Binder design against RuvC

The target is the crossover junction endodeoxyribonuclease RuvC from Candidatus Uhrbacteria.

Target sequence: MRKHMKKWRRSPTRWRIWMMCRRCLRISSRVLANRMNTTPKVTLGIDPGYDRMGYAVIVGDVGQETLLDVGCIQTEKTDTHAKRLSVIAREVRGLFDTHHPTRLAIETLFFSNNQTTALAVAEARGVVLAIAGAFTVEVIELGPGQVKQSVTGNGAADKQQVQEMIKRILHLKEIPKPDDAADAAAIAWAGLVG

Starting minibinder: MSRRERFERRLRRRRRRALENVRRLEDGASGAFRRIVRKYEAEVERELARGPEGRGQAVIYARVLIVAAEAYLDTLRRLAR

Predicted complex (target, then binder):
């Protein structure tokens, strides 16, 4: 059997790929409606990075919040740029598929003195934002001062003060490691309360 | 034309192409993603308006936008399967 693409032996998989490419541009709203989260409030916090990207998931409202997940996505410096971004994309999609966040909180991006590093982080951030957009999840971008203010009441707090306060707020036995994971927990909290 | 000016022109063209692709994906999904795109588009323009001092940050914001637009199509294709 020949498809309208001709010369191809008809394959259900190959035919679906061709038709899906044409239809993806038209069915996005139906797919996203089918994947809408309902309740409860689930806040995903991301500390954007390329080598390491911290993540944390907090469920519930202020006073009833629970840390469901926390960790760090790591990429291999010896992998190609495309592979490293694909690892980030896979892991972040996994977080959305597992936790069904209703909000994404992510820290704002600053210009770095090392432009090559800043561009890699920008691309990793782009991947995260695209996934949130495809899942129809609201994105809250927070400055470092906003995160510090939300967690400690002091926008000029140092890292240790933020980490100790997030440990207390979330009733943790230990500050999450690595630092990127702890930072993501603070970002998730700031996104929950902001 | 300087190397920097040539780079910035190519970046603006890639940005325009990415935005055109997003417009073609306009349905309900585009609401949340359209807000992301508009935010980063505005950030690029704001930084460019600052002149040379904003150039570095404008490039950073534009790279976010370009990659996000490209990755959005890929994510939708995976979700639609």
């Amino acid at each position: 059997m020949r498809k309208h693409m001709k010369k191809w032996r008809r394959s259900p998989t190959r035919w679906r790929i061709w038709m899906m490419c044409r239809r993806c541009l038209r069915i996005s709203s139906r797919v996203l409606a089918n994947r809408m989260n309902t309740t409860p409030k689930v806040t995903l916090g991301i500390d954007p990075g390329y080598d390491r990207m911290g993540y944390a998931v907090i469920v519930g409202d202020v006073g009833q919040e629970t840390l469901l997940d926390v960790g760090c996505i790591q990429t291999e410096k010896t992998d190609t740029h495309a592979k490293r971004l694909s690892v980030i994309a896979r892991e972040v999609r996994g977080l959305f598929d597992t936790h069904h966040p209703t909000r994404l909180a992510i820290e704002t991006l600053f210009f770095s003195n090392n432009q090559t590093t800043a561009l890699a982080v920008a691309e990793a951030r782009g991947v995260v934002l695209a996934i949130a957009g495809a899942f129809t999840v609201e994105v809250i971008e927070l400055g470092p001062g906003q995160v510090k203010q939300s967690v400690t009441g002091n926008g000029a707090a140092d890292k240790q003060q933020v980490q100790e306060m997030i440990k207390r707020i979330l009733h943790l036995k230990e500050i999450p490691k690595p630092d990127d994971a702890a930072d993501a927990a603070a970002i998730a909290w700031a996104g929950l309360v902001g | 034309m300087s190397r920097r000016e040539r780079f910035e022109r190519r970046l603006r063209r890639r940005r325009r192409r990415a935005l055109e692709n997003v417009r073609r994906l306009e349905d309900g999904a585009s609401g949340a993603f359209r807000r992301i795109v508009r935010k980063y588009e505005a950030e690029v323009e704001r930084e460019l308006a600052r002149g040379p001092e904003g150039r570095g940050q404008a490039v950073i914001y534009a790279r976010v936008l370009i990659v996000a637009a490209e990755a959005y199509l890929d994510t939708l294709r995976r979700l639609a399967r």

All structures here are computed, so every effect on binding is a prediction rather than a measurement.

Round 1. Problem: In the binder's third helix, Gly56 grazes the target's Phe111 and Gln115, while Val64 rests on its Ala122 and Arg125. What do G56P and V64M do together? Solution: The pair is predicted to improve binding and becomes the template, the best design so far. The binder shifts: Pro56 makes a backbone hydrogen bond to Gln115, and Met64 lies against Ala122 and Leu129. Binder Tyr61 gains target Leu109 and Phe111, and binder Val67 gains target Leu85, while the second helix loses some packing. Methionine's flexible reach may suit this nonpolar surface, but either substitution could be responsible.

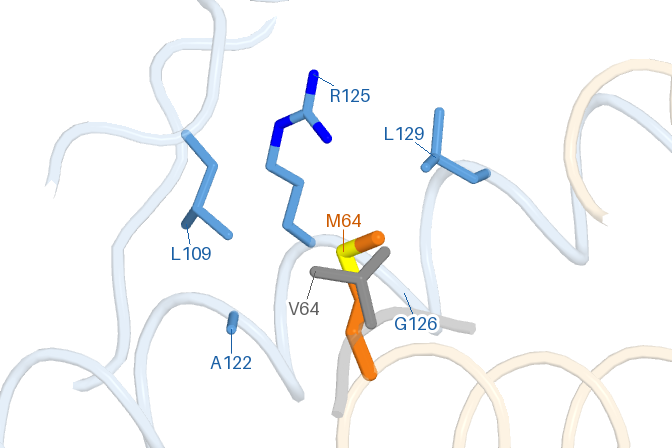
V64M beside target Leu109, Ala122, Arg125, Gly126 and Leu129, with the old side chain gray, the new one orange and the target blue. In every panel, a dashed line is a polar contact in that particular model; a bond that most other predictions lack is treated as absent in the text.

Round 2. Problem: Ser30, in a binder loop, hydrogen-bonds to the backbone of target Gly133 and touches target Thr136. How does S30N fare? Solution: It comes out far behind in the prediction, and the template stands. The model cannot place the variant reliably. Asparagine also forms hydrogen bonds, but its larger amide may fit less easily so near the target's backbone.

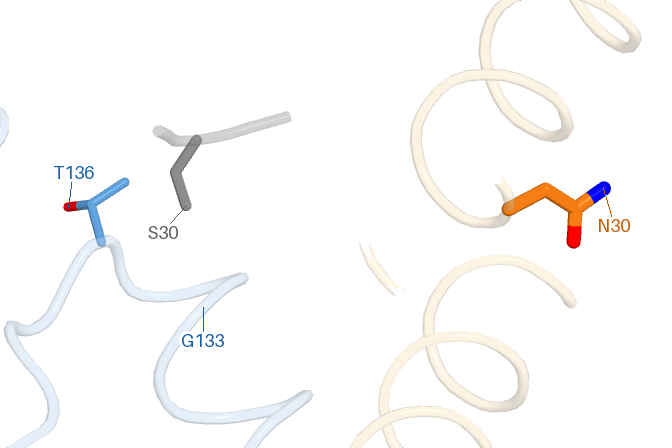
S30N overlaid on the template's pose, with target Gly133 and Thr136.

Round 3. Problem: Binder Tyr72, in the third helix, covers target Ala130, Gly133 and Ala134, whereas binder Ala80 makes no lasting contact. What follows from Y72N with A80G? Solution: The calculation strongly disfavors the pair. Asn72 touches only Ala130, hydrogen-bonding to its backbone, and Gly80 stays free. The binder moves, parting its Tyr61 from target Phe111 and its Val67 from target Leu85. A small amide probably covers this shallow patch poorly, though glycine could also loosen the helix end.

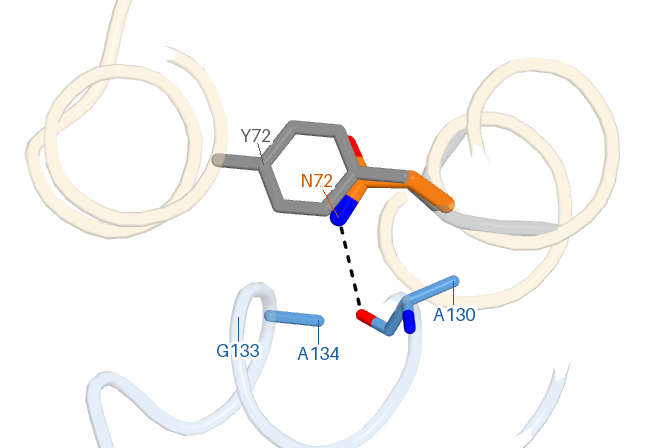
Y72N with target Ala130, Gly133 and Ala134.

Round 4. Problem: Lys39, in the binder's second helix, forms a salt bridge with target Glu141, and Leu79, near the binder's end, sits on target Ala134 and Phe135. What happens with K39Y and L79R? Solution: This variant is a much poorer predicted binder. Tyr39 finds no consistent partner, while Arg79 touches Phe135 and hydrogen-bonds to the Ala134 backbone. The new bond apparently cannot offset a lost charge pair, reduced nonpolar packing, or both.

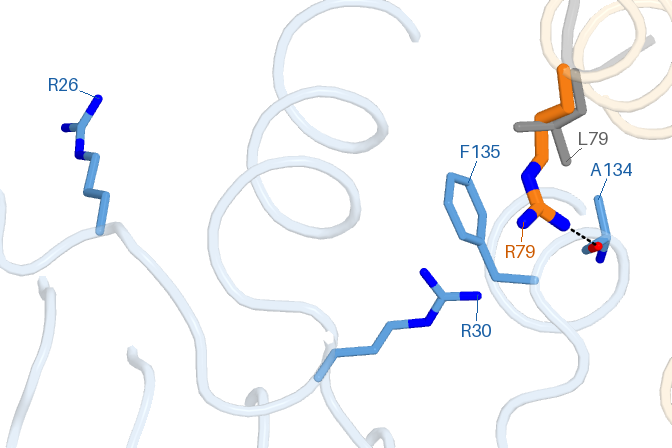
L79R with target Arg26, Arg30, Ala134 and Phe135.

Round 5. Problem: Binder Arg63 lies along target Leu119 and Glu123, forming a salt bridge with the latter, and binder Met64 meets target Ala122 and Leu129. How does the design respond to R63L and M64F? Solution: The substitutions are predicted to impair binding severely. No dependable binding arrangement emerges. Leucine cannot pair with glutamate, and a rigid phenyl ring may crowd the space methionine fills, but this round cannot separate those effects.

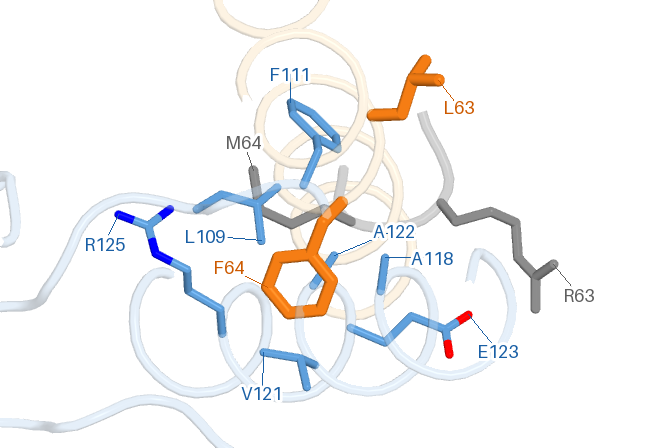
R63L and M64F overlaid on the template's pose, near target Leu109, Phe111, Ala118, Val121, Ala122, Glu123 and Arg125.

Round 6. Problem: Tyr40, in the binder's second helix, hydrogen-bonds to target Arg125 and Glu141, and binder Met64 still contacts target Ala122 and Leu129. Where do Y40R and M64Q lead? Solution: The prediction puts this pair far behind the template. The variant's position on the target is uncertain. Arginine might be repelled by Arg125, and glutamine would bring a polar amide to a nonpolar site; either could account for the result.

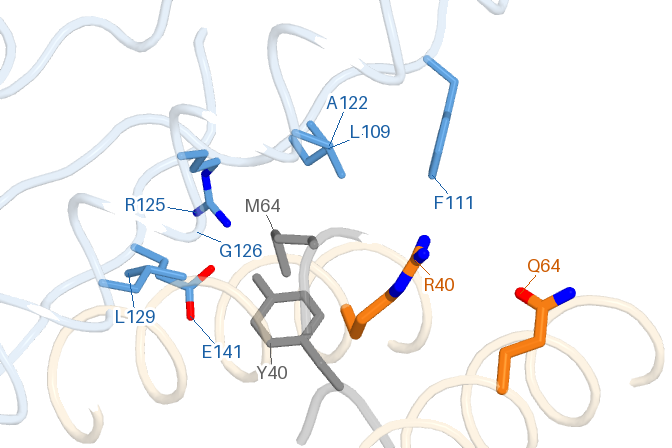
Y40R and M64Q overlaid on the template's pose, near target Leu109, Phe111, Ala122, Arg125, Gly126, Leu129 and Glu141.

Round 7. Problem: Binder Arg63 touches target Leu119 and pairs with target Glu123. What is the effect of R63Q alone? Solution: Glutamine is heavily disfavored by the calculation. The model settles on no trustworthy complex. Because glutamine is polar but shorter and uncharged, this suggests that the site needs arginine's charge or reach. Losing that arginine may also be enough to explain round 5.

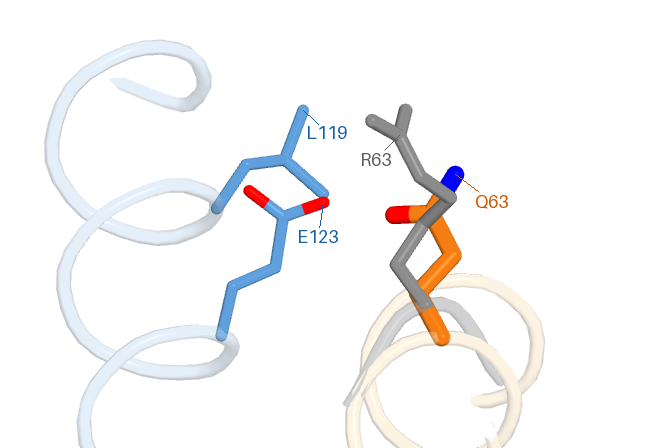
R63Q overlaid on the template's pose, with target Leu119 and Glu123.

Round 8. Problem: Val67, midway along the binder's third helix, nestles against target Leu85 and Glu123. What does V67N do? Solution: It makes a far poorer predicted binder. No reliable placement is found. Asparagine is close to valine in size, so the likely cost is burying an amide without good hydrogen-bond partners, perhaps compounded by asparagine's weak tendency to form helices.

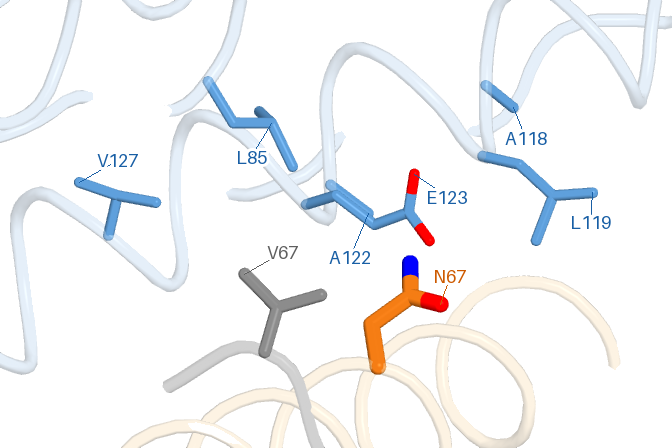
V67N overlaid on the template's pose, near target Leu85, Ala118, Leu119, Ala122, Glu123 and Val127.

Round 9. Problem: On the same binder helix, Tyr61 leans on the target's loop residues Leu109 and Phe111, and Ala71 faces target Val127. How do Y61R and A71F compare with the template? Solution: Together they are predicted to impair binding greatly. The model gives no credible docking. Arginine may be a poor stand-in for an aromatic ring on that nonpolar loop, or phenylalanine may be too bulky where the helices approach closely.

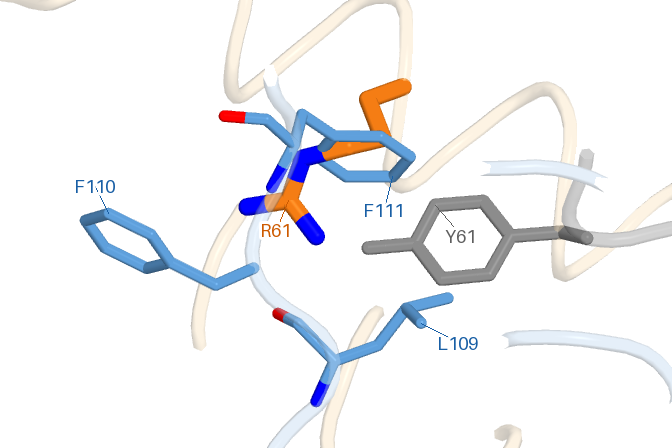
Y61R overlaid on the template's pose, with target Leu109, Phe110 and Phe111.

Round 10. Problem: Binder Arg63 supplies packing against target Leu119 and a salt bridge to target Glu123. What changes with R63K? Solution: Lysine comes out behind in the prediction, though by less than glutamine did. It touches both target residues but makes no salt bridge, and binder Val67 loses target Leu85. Positive charge alone seems insufficient: arginine's longer side chain and broad guanidinium group probably engage Glu123 better.

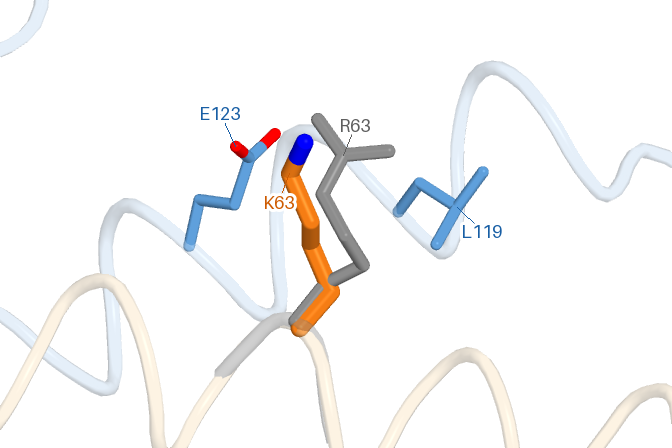
R63K with target Leu119 and Glu123.

Round 11. Problem: Binder Lys39 pairs with target Glu141, and binder Leu79 contacts target Ala134 and Phe135. What comes of K39N with L79H? Solution: The calculation disfavors them by a wide margin. Asn39 has no stable contact, and His79 retains only Phe135. Binder Pro56 picks up target Phe111, but binder Tyr61 loses it, and binder Val67 leaves target Leu85. As in round 4, the salt bridge and the leucine disappear together, so their individual importance remains unresolved.

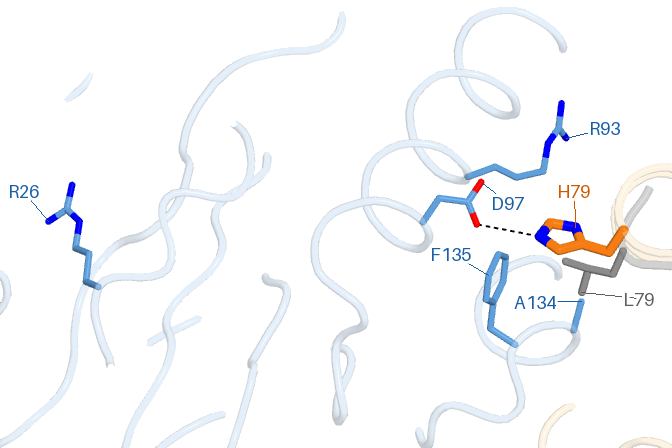
L79H with target Arg26, Arg93, Asp97, Ala134 and Phe135.

Round 12. Problem: Asp74, in the binder's third helix, forms a salt bridge with target Arg93. How does D74R play out? Solution: Predicted binding is sharply impaired, and the model cannot say where the variant sits. Reversing the charge probably turns attraction into repulsion, especially since binder Arg78 already lies close to Arg93.

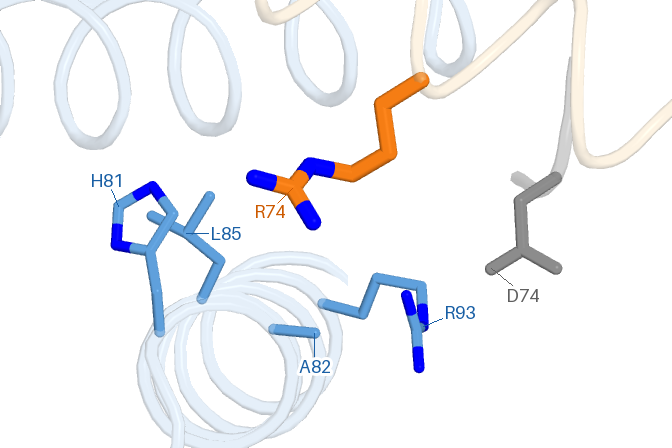
D74R overlaid on the template's pose, near target His81, Ala82, Leu85 and Arg93.

Round 13. Problem: Binder Tyr72 spans target Ala130, Gly133 and Ala134. What does Y72S do by itself? Solution: Serine falls far behind in the prediction. No convincing complex forms in the model. These tiny target residues leave a shallow surface that a large side chain can cover, and serine, like asparagine in round 3, is probably too small and polar to do so.

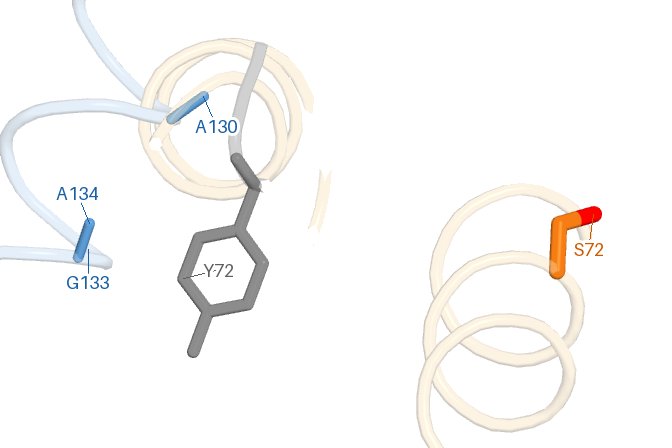
Y72S overlaid on the template's pose, with target Ala130, Gly133 and Ala134.

Round 14. Problem: Leu76, late in the binder's third helix, touches target Ala134. What is the result of L76R? Solution: The variant is a better predicted binder and becomes the template. Arg76 touches the same Ala134 and adds no salt bridge, so the contacts do not explain the gain. Possibly its carbon chain preserves the packing while its charged tip faces water.

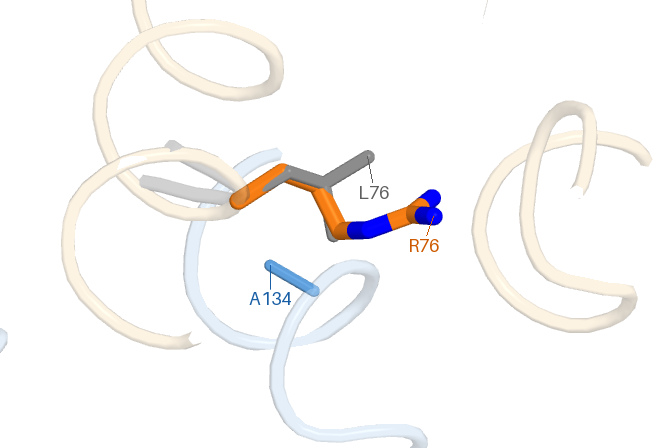
L76R with target Ala134.

Round 15. Problem: Binder Gln57 rests on target Phe111, and binder Tyr72 on target Ala130, Gly133 and Ala134. How do Q57R and Y72I fare? Solution: The pair is disfavored by the calculation, so the template is unchanged. Both new residues keep the old partners. Binder Ile60 gains target Leu109 and Ala118, and binder Met64 trades target Gly126 for Arg125, while binder Val67 and Ala71 lose target Leu85 and Val127, respectively. Isoleucine seems to cover the patch better than serine or asparagine, but either substitution could have disturbed the packing along the helix.

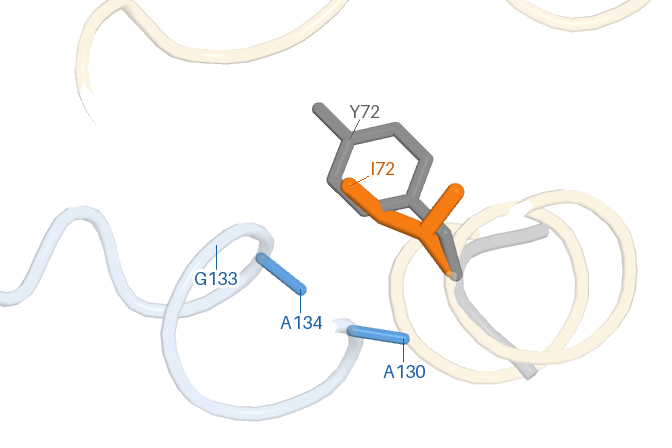
Y72I with target Ala130, Gly133 and Ala134.

Round 16. Problem: Binder Ser30 hydrogen-bonds to the backbone of target Gly133. What does S30N do now that the template carries Arg76? Solution: It is again predicted to impair binding, though less severely than in round 2. Asn30 keeps the hydrogen bond and also touches target Thr136, so the contacts offer no clear explanation. Serine may simply suit the shape of the binder's loop better.

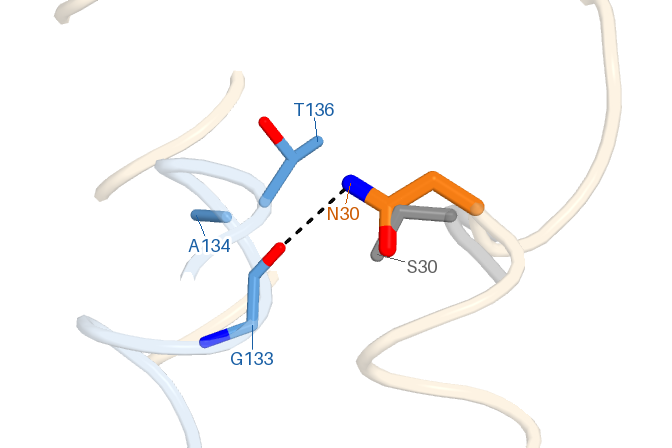
S30N with target Gly133, Ala134 and Thr136.

Round 17. Problem: Arg38, in the binder's second helix, has no persistent target contact, while binder Val67 meets target Leu85 and Glu123. What happens with R38A and V67A? Solution: The variant comes out about level in the prediction, and the template is retained. Ala38 stays clear of the target, Ala67 keeps only Glu123, and binder Tyr61 loses target Phe111. Alongside round 8, this suggests that position 67 tolerates a smaller nonpolar residue better than a polar one, although R38A could mask a cost.

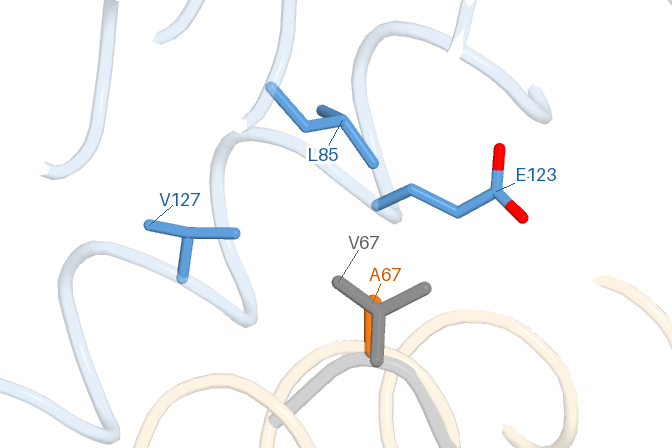
V67A with target Leu85, Glu123 and Val127.

The best design is the template from round 14, carrying G56P, V64M and L76R. It is a far better predicted binder than the starting design, with a confidently modeled interface.

Final sequence: MSRRERFERRLRRRRRRALENVRRLEDGASGAFRRIVRKYEAEVERELARGPEGRPQAVIYARMLIVAAEAYLDTRRRLAR

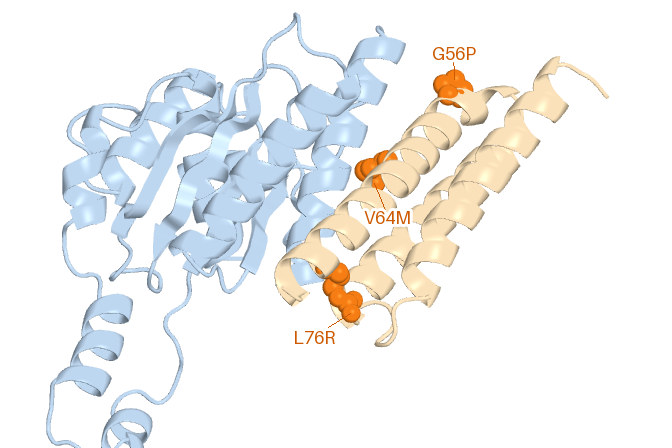
The final complex, with the target pale blue, the binder pale orange and side chains that differ from the start shown as orange spheres.

The predictions favor a binder helix that lays nonpolar side chains along the target's surface from Leu119 to Phe135. Binder position 72 is best served by a large residue such as tyrosine over target Ala130, Gly133 and Ala134, and position 67 by a small nonpolar one. Pro56 and Met64 are favored as a pair. Binder Tyr61, Ala71 and Leu79 contribute further packing, though they were changed only in combinations.

Around this packing, the calculations favor specific polar partners: binder Arg63 for target Glu123, binder Asp74 for target Arg93, and binder Ser30 for the backbone of target Gly133. Binder Lys39 and Tyr40 at target Glu141 also appear worth keeping, on evidence from paired substitutions. Arginine is preferred to leucine at binder position 76. The predictions argue against small polar residues at 72, asparagine at 30 or 67, a positive charge at 74, and replacing Arg63, even with lysine.